Editing a Nanobody Against a Priestia DUF1878 Protein

The target was a DUF1878 domain-containing protein from Priestia: MDEQLLKRLDLIEYRQELLFRNDNFSRFIFQNNITRQQEEEIKELLESLAERLENNVLISKNSYETKFYEICPQSKYLYHDAENIIKSLCEDGQYIEVFIALYGGDSLKHKDYIDKLIKNNAVI

The starting nanobody, numbered sequentially along its chain, was: EVQLQASGGGLVQAGGSLRLSCAASRSIARFLSLGWYRQAPGKQRELVASILINGIINYPDSVKGRFAISRDNAENTVYLQMNSLKPEDTAVYYCNTRRNKNLEFWGQGTQVTVSS

Here is the predicted structure of the unmutated complex.
Amino acid sequence: MDEQLLKRLDLIEYRQELLFRNDNFSRFIFQNNITRQQEEEIKELLESLAERLENNVLISKNSYETKFYEICPQSKYLYHDAENIIKSLCEDGQYIEVFIALYGGDSLKHKDYIDKLIKNNAVI
Amino acid sequence: EVQLQASGGGLVQAGGSLRLSCAASRSIARFLSLGWYRQAPGKQRELVASILINGIINYPDSVKGRFAISRDNAENTVYLQMNSLKPEDTAVYYCNTRRNKNLEFWGQGTQVTVSS
């Protein structure tokens, strides 16, 4: 079985897994044709940012977005994908503190969204 | 993992004041909420004060105007200033931090006893 056929089968299987998971992040991955490897790298990037916040190390929007588009070059033509993928995780209660740290400095743009996230996740 | 150490409790007469401290082993700047809870014997644990990451502070009516929560991000410490204490404020006081709706951390309690 040639290498390209194996890669295509893995992609098809992965997209079936995404449909079965059916959370906001999986739907974003599916809709944007993000691969299994790219998902893994994105998750590693976000986890590293969360760890930096835990240790009081500065994180920046520009650095994050640069690394995101290196992982997902297909997203360069779909503006806001770096922002939107974190939002999809935030809708499931994850990485909210990372989103606030990266995007909360522009309080007018994201204020209402952030207030809603905090309200929904700071209390049961 | 975050370790929380609550202190500053004790015995005080009604009308008196106490200041509780909660030292965290890690940064508190990015938690969604920081808070103080209390539990009297035979009662459910109840919120006493909270600070949300967006700066909103909440108090139940039973302590509003008497208690003040604050934080010092440089010292990773949360405070509860308790004024005009009443016997019904007698309880074990716990500090709490919440990363998200499913992940929270609790400190050991500190006893506050208010004599009449």

All structures and binding changes here were computed predictions, not measurements.

The first candidate introduced R to S at position 26, R to D at 30 and N to A at 100, and the result was a large decline in predicted binding. The binder's R26 had rested against target E54, and its R30 against L53 and E97. No reliable complex emerged, perhaps because aspartate suited this acidic surface poorly. The starting design remained the incumbent.

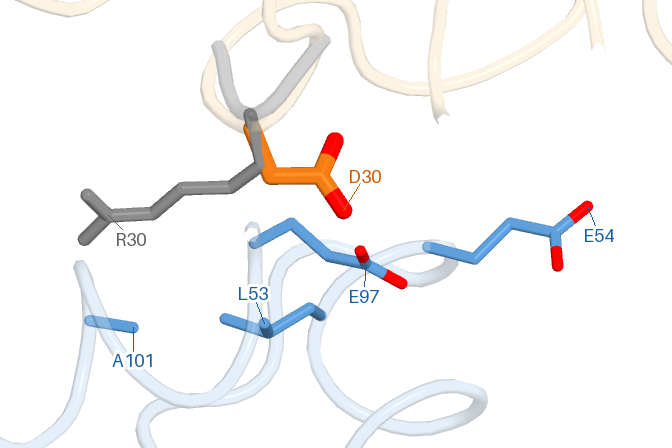
R to D at position 30, with the old side chain gray, the new orange, and target L53, E54, E97 and A101 blue. Only one of the repeated predictions is pictured each time, with dashes for its possible hydrogen bonds; the text counts only contacts that most of the models share.

With R to G at position 26, S to N at 27 and R to M at 98, the next candidate was predicted to bind worse. The original residues had, respectively, touched target E54, hydrogen-bonded to N56 and leaned on A122. Their replacements could not be placed reliably, leaving the cause unresolved.

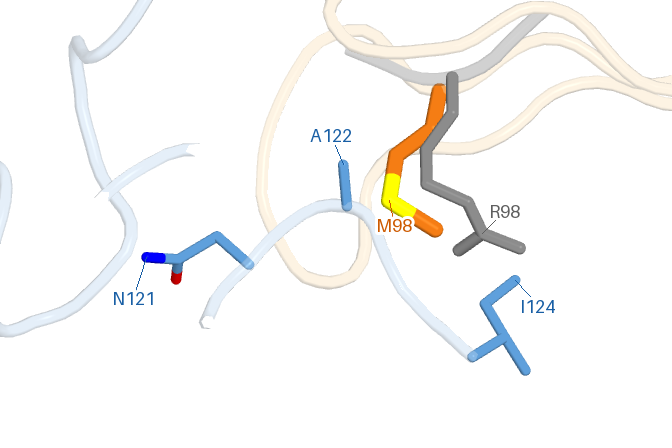
R to M at position 98, with target N121, A122 and I124.

Editing F to W at position 31 and L to Y at 32 seemed to diminish predicted affinity greatly. The binder's F31 had no stable partner, but its L32 lay against target I96 and N121. The larger rings may have fitted poorly, although the new arrangement was uncertain.

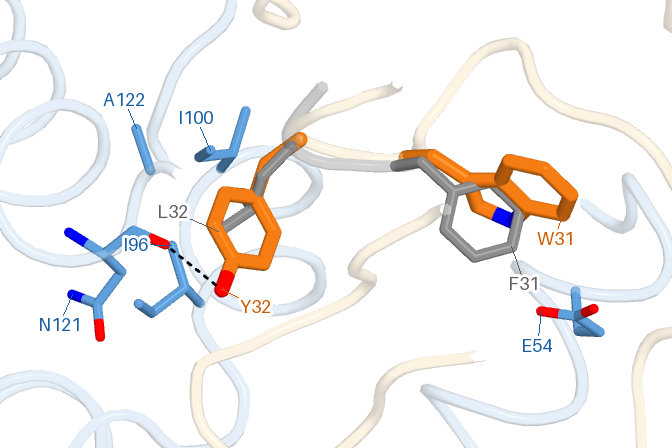
F to W at position 31 and L to Y at 32, with target E54, I96 and N121.

Introducing F to Y at position 31, S to V at 33 and N to P at 100 brought a decline in predicted binding. None of the old residues had more than grazed the target, so their contacts did not explain the loss, and no dependable pose was found.

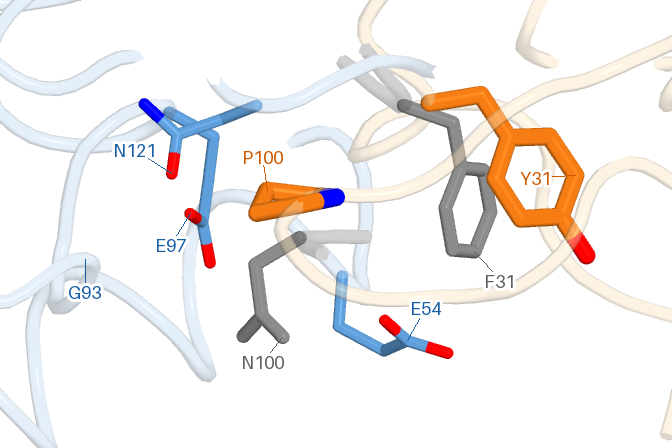
F to Y at position 31 and N to P at 100, with target E54, G93 and N121.

The candidate with F to L at position 31 and L to V at 34 was predicted to bind about as well as the incumbent, which stayed. Neither position engaged the target steadily before or after, although the binder's K101 moved its backbone hydrogen bond from target N121 to G93.

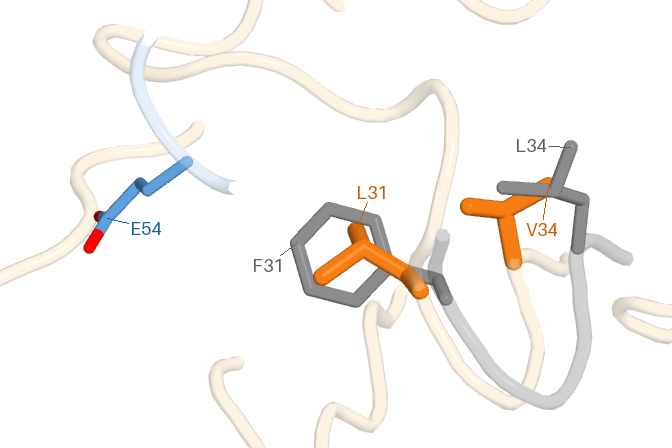
F to L at position 31 and L to V at 34, with target E54.

Editing R to S at position 30, I to T at 56 and K to R at 101 appeared to enhance predicted affinity greatly. In CDR3, K101 had held only target N121. R101 hydrogen-bonded to N121 and to the backbone of target E91, D92 and G93, plausibly helped by arginine's broad array of donors. The binder's S30 kept target L53 but left E97, while its T56 made no lasting contact. Nearby, binder R26 gained a salt bridge to target E51 and a hydrogen bond to N55. The edits, whose contributions could not be separated, all entered the new incumbent.

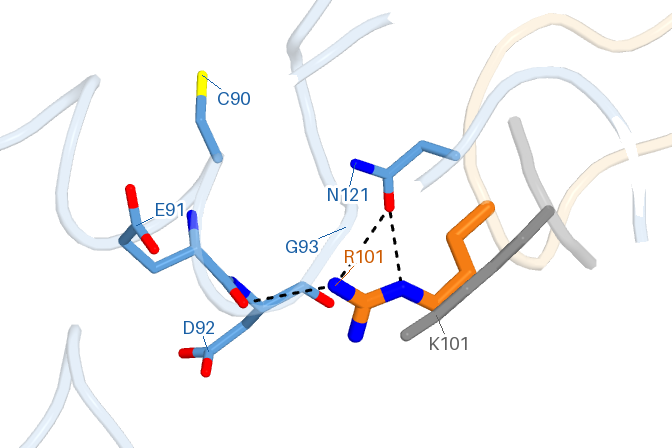
K to R at position 101, with target E91, D92, G93 and N121.

Introducing S to A at position 30 and S to T at 33 lowered predicted binding. Alanine still touched target L53, but threonine lost serine's hydrogen bond to the backbone of target A122, possibly because its extra methyl group misaligned the hydroxyl. The binder's N54 also lost its bond to target D115.

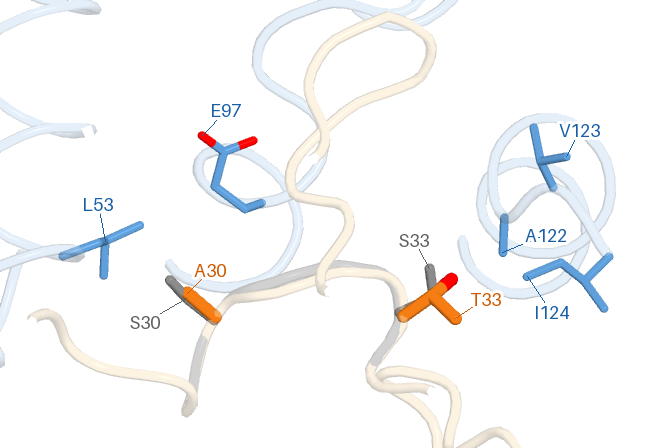
S to A at position 30 and S to T at 33, with target L53, A122 and I124.

For A to K at position 29, S to R at 30 and R to K at 101, the prediction was much weaker binding. The binder's K29 hydrogen-bonded to target N56, and its R30 formed salt bridges with E54 and E97. Its K101, however, gave up the target backbone from E91 to G93, suggesting that added charge pairs could not replace that network.

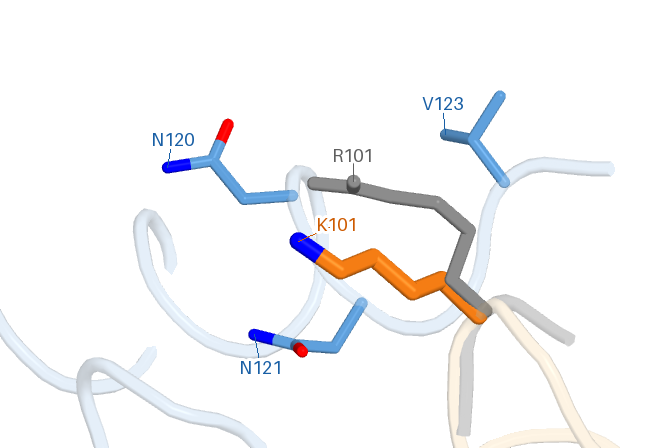
R to K at position 101, with the old binder laid onto the new pose beside target N120, N121 and V123.

Editing L to N at position 52 and R to S at 98 seemed to weaken modelled affinity sharply. The binder's N52 still met target I118, but its S98 bonded to the backbone of V123, where arginine had held A122. The pose shifted, and binder R26 lost target E51 and N55, so the disturbance apparently spread across the interface.

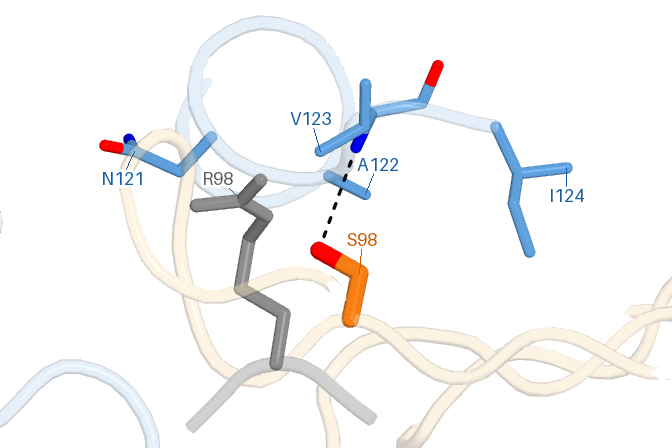
R to S at position 98, with target A122, V123 and I124.

Introducing R to K at position 26, R to N at 99 and R to A at 101 produced a steep fall in predicted binding. The binder's R26 had paired with target E51 and E54, and its R99 with E54 and E97. No trustworthy pose remained, but neutral asparagine could not form salt bridges, nor could alanine supply R101's side-chain hydrogen bonds.

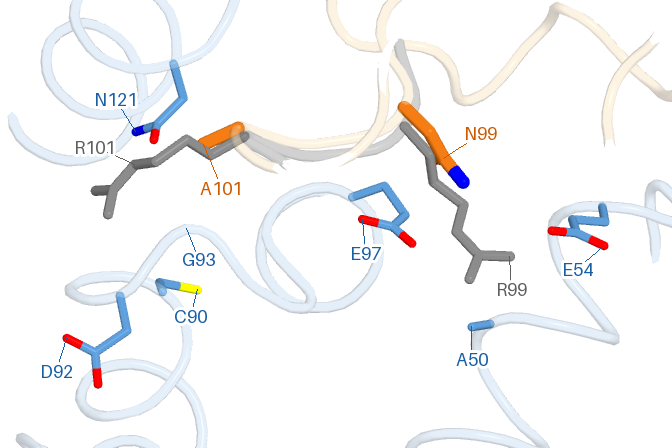
R to N at position 99 and R to A at 101, with target E54, D92, G93 and E97.

The candidate carrying S to R at position 30, L to R at 32 and R to W at 101 was predicted to bind far worse. It put a charge where leucine had covered target I96, and a bulky ring where arginine had bonded to the target backbone. Either might explain why it had no clear placement.

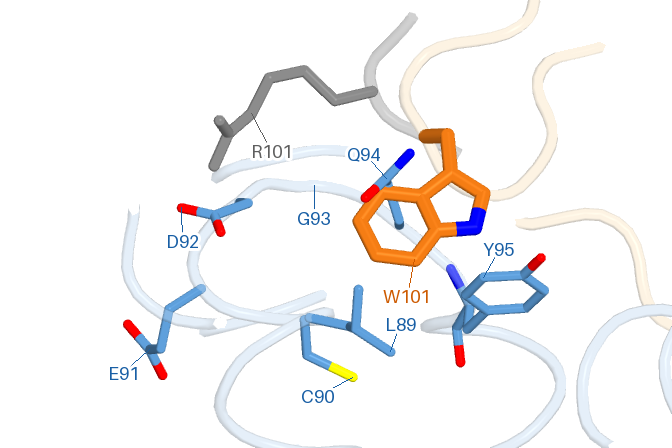
R to W at position 101, laid onto the incumbent's pose beside target E91, D92 and G93.

Editing L to T at position 32 and R to G at 99 appeared to reduce computed affinity severely. Leucine had nestled against target I96, N121 and A122, while arginine had paired with E54 and E97. The resulting complex was uncertain, but both nonpolar packing and charge attraction probably suffered.

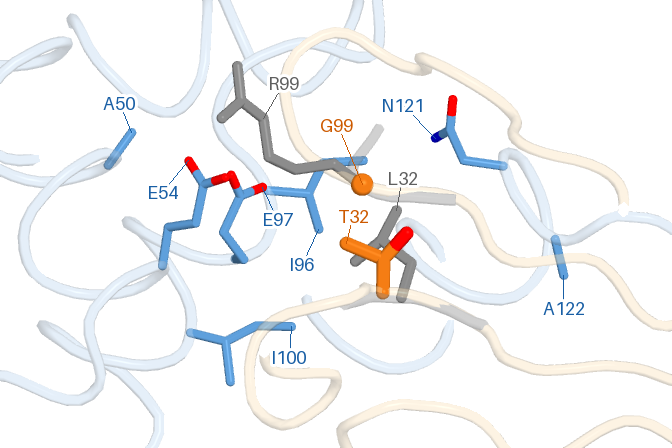
L to T at position 32 and R to G at 99, with target E54, I96, E97 and A122.

Introducing A to K at position 29 and F to Y at 31 improved predicted binding. Alanine had only brushed target N56, whereas lysine hydrogen-bonded to it. Tyrosine, with the hydroxyl that phenylalanine lacked, hydrogen-bonded to target E54 and lay against it. Both edits joined the incumbent. Each had appeared in a losing candidate, suggesting that the accompanying residues mattered.

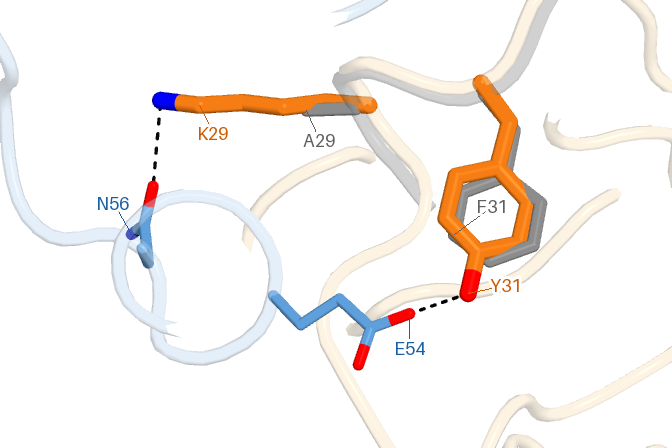
A to K at position 29 and F to Y at 31, with target E54 and N56.

With L to T at position 52, N to D at 54 and I to T at 57, predicted binding was about the same, and the incumbent stayed. The binder's T52 kept target I118 and added A122, while its D54 sat near the like-charged target D115, effects that may have cancelled. Position 57 had no steady partner either way.

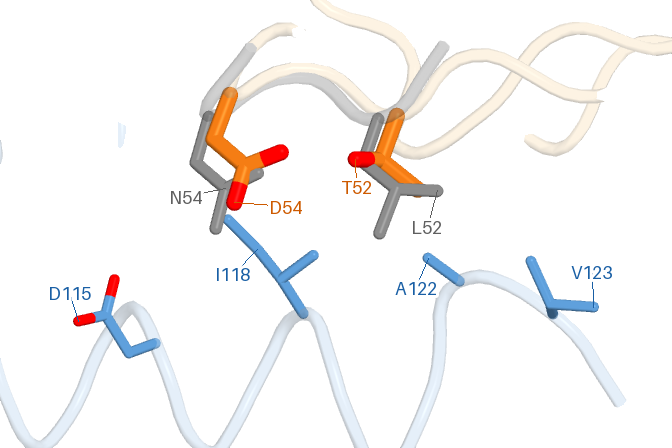
L to T at position 52 and N to D at 54, with target D115, I118 and A122.

Editing R to K at position 26, L to T at 52 and L to E at 103 seemed to enhance predicted affinity, and this candidate became the incumbent. Lysine kept the salt bridge to target E54 but lost E51 and N55, threonine stayed against I118, and glutamate found no stable partner. The binder's N100 gained contact with target Y95, yet the contacts did not clearly explain the improvement.

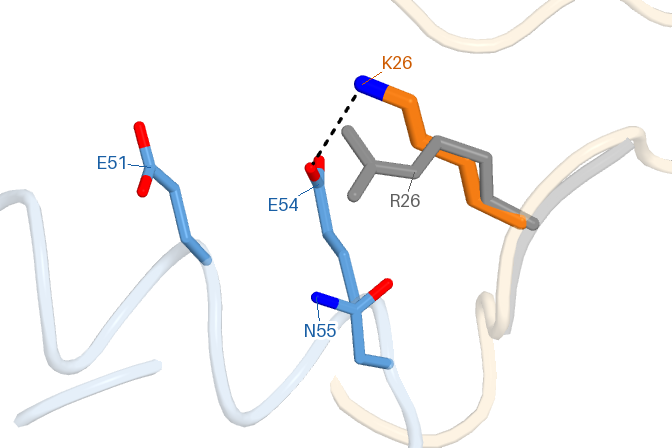
R to K at position 26, with target E51, E54 and N55.

Introducing K to R at position 26, S to R at 30 and N to L at 54 gave a large decline in predicted binding. The binder's R26 regained target E51, and its R30 touched L53 as serine had. Leucine kept target I118 but lost asparagine's hydrogen bond to D115. That loss or the bulk at position 30 may have been responsible.

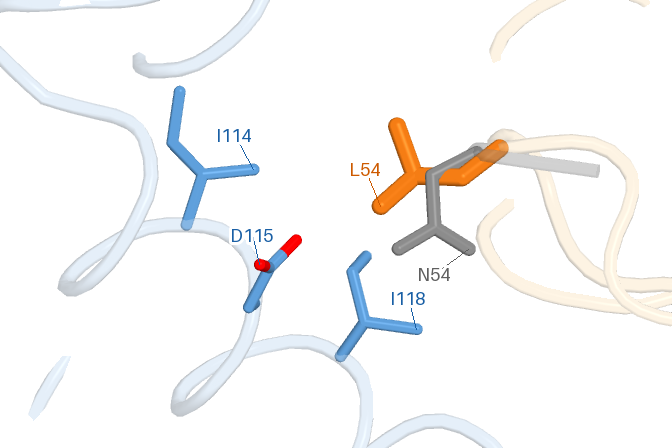
N to L at position 54, with target I114, D115 and I118.

The best design carried K26, K29, S30, Y31, T52, T56, R101 and E103, and was predicted to bind far better than the start: EVQLQASGGGLVQAGGSLRLSCAASKSIKSYLSLGWYRQAPGKQRELVASITINGTINYPDSVKGRFAISRDNAENTVYLQMNSLKPEDTAVYYCNTRRNRNEEFWGQGTQVTVSS

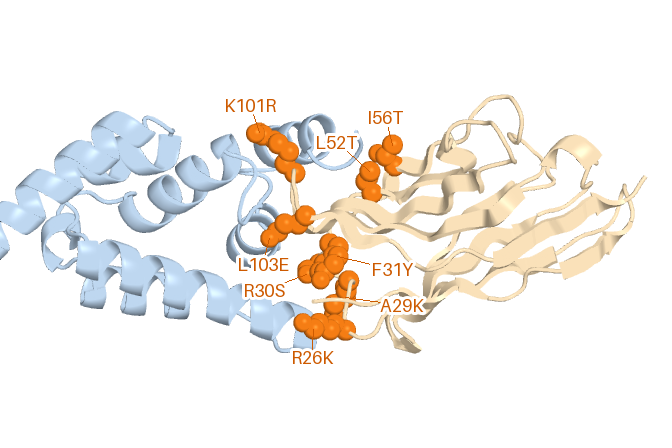
The final complex, with the target pale blue, the binder pale orange and side chains that differ from the start as orange spheres.

The predictions favored positive charges and hydrogen-bond donors facing the target's acidic and polar groups: binder K26, Y31 and R99 around target E54, K29 at target N56, and R101 along the target backbone near G93. They also favored nonpolar packing by binder L32 on target I96 and by binder I53 on target I100 and I118. The binder's S33 and R98 held the backbone of target A122, while its neutral amides N54 and N100 bonded to target D115 and E97, respectively.

Because edits came in groups, the cautions are inferences. On the binder, the predictions favored keeping a small serine at position 30 and avoiding arginine or aspartate there, along with branched residues at 33, leucine at 54, and the replacements tried for L32, R98, R99 and R101.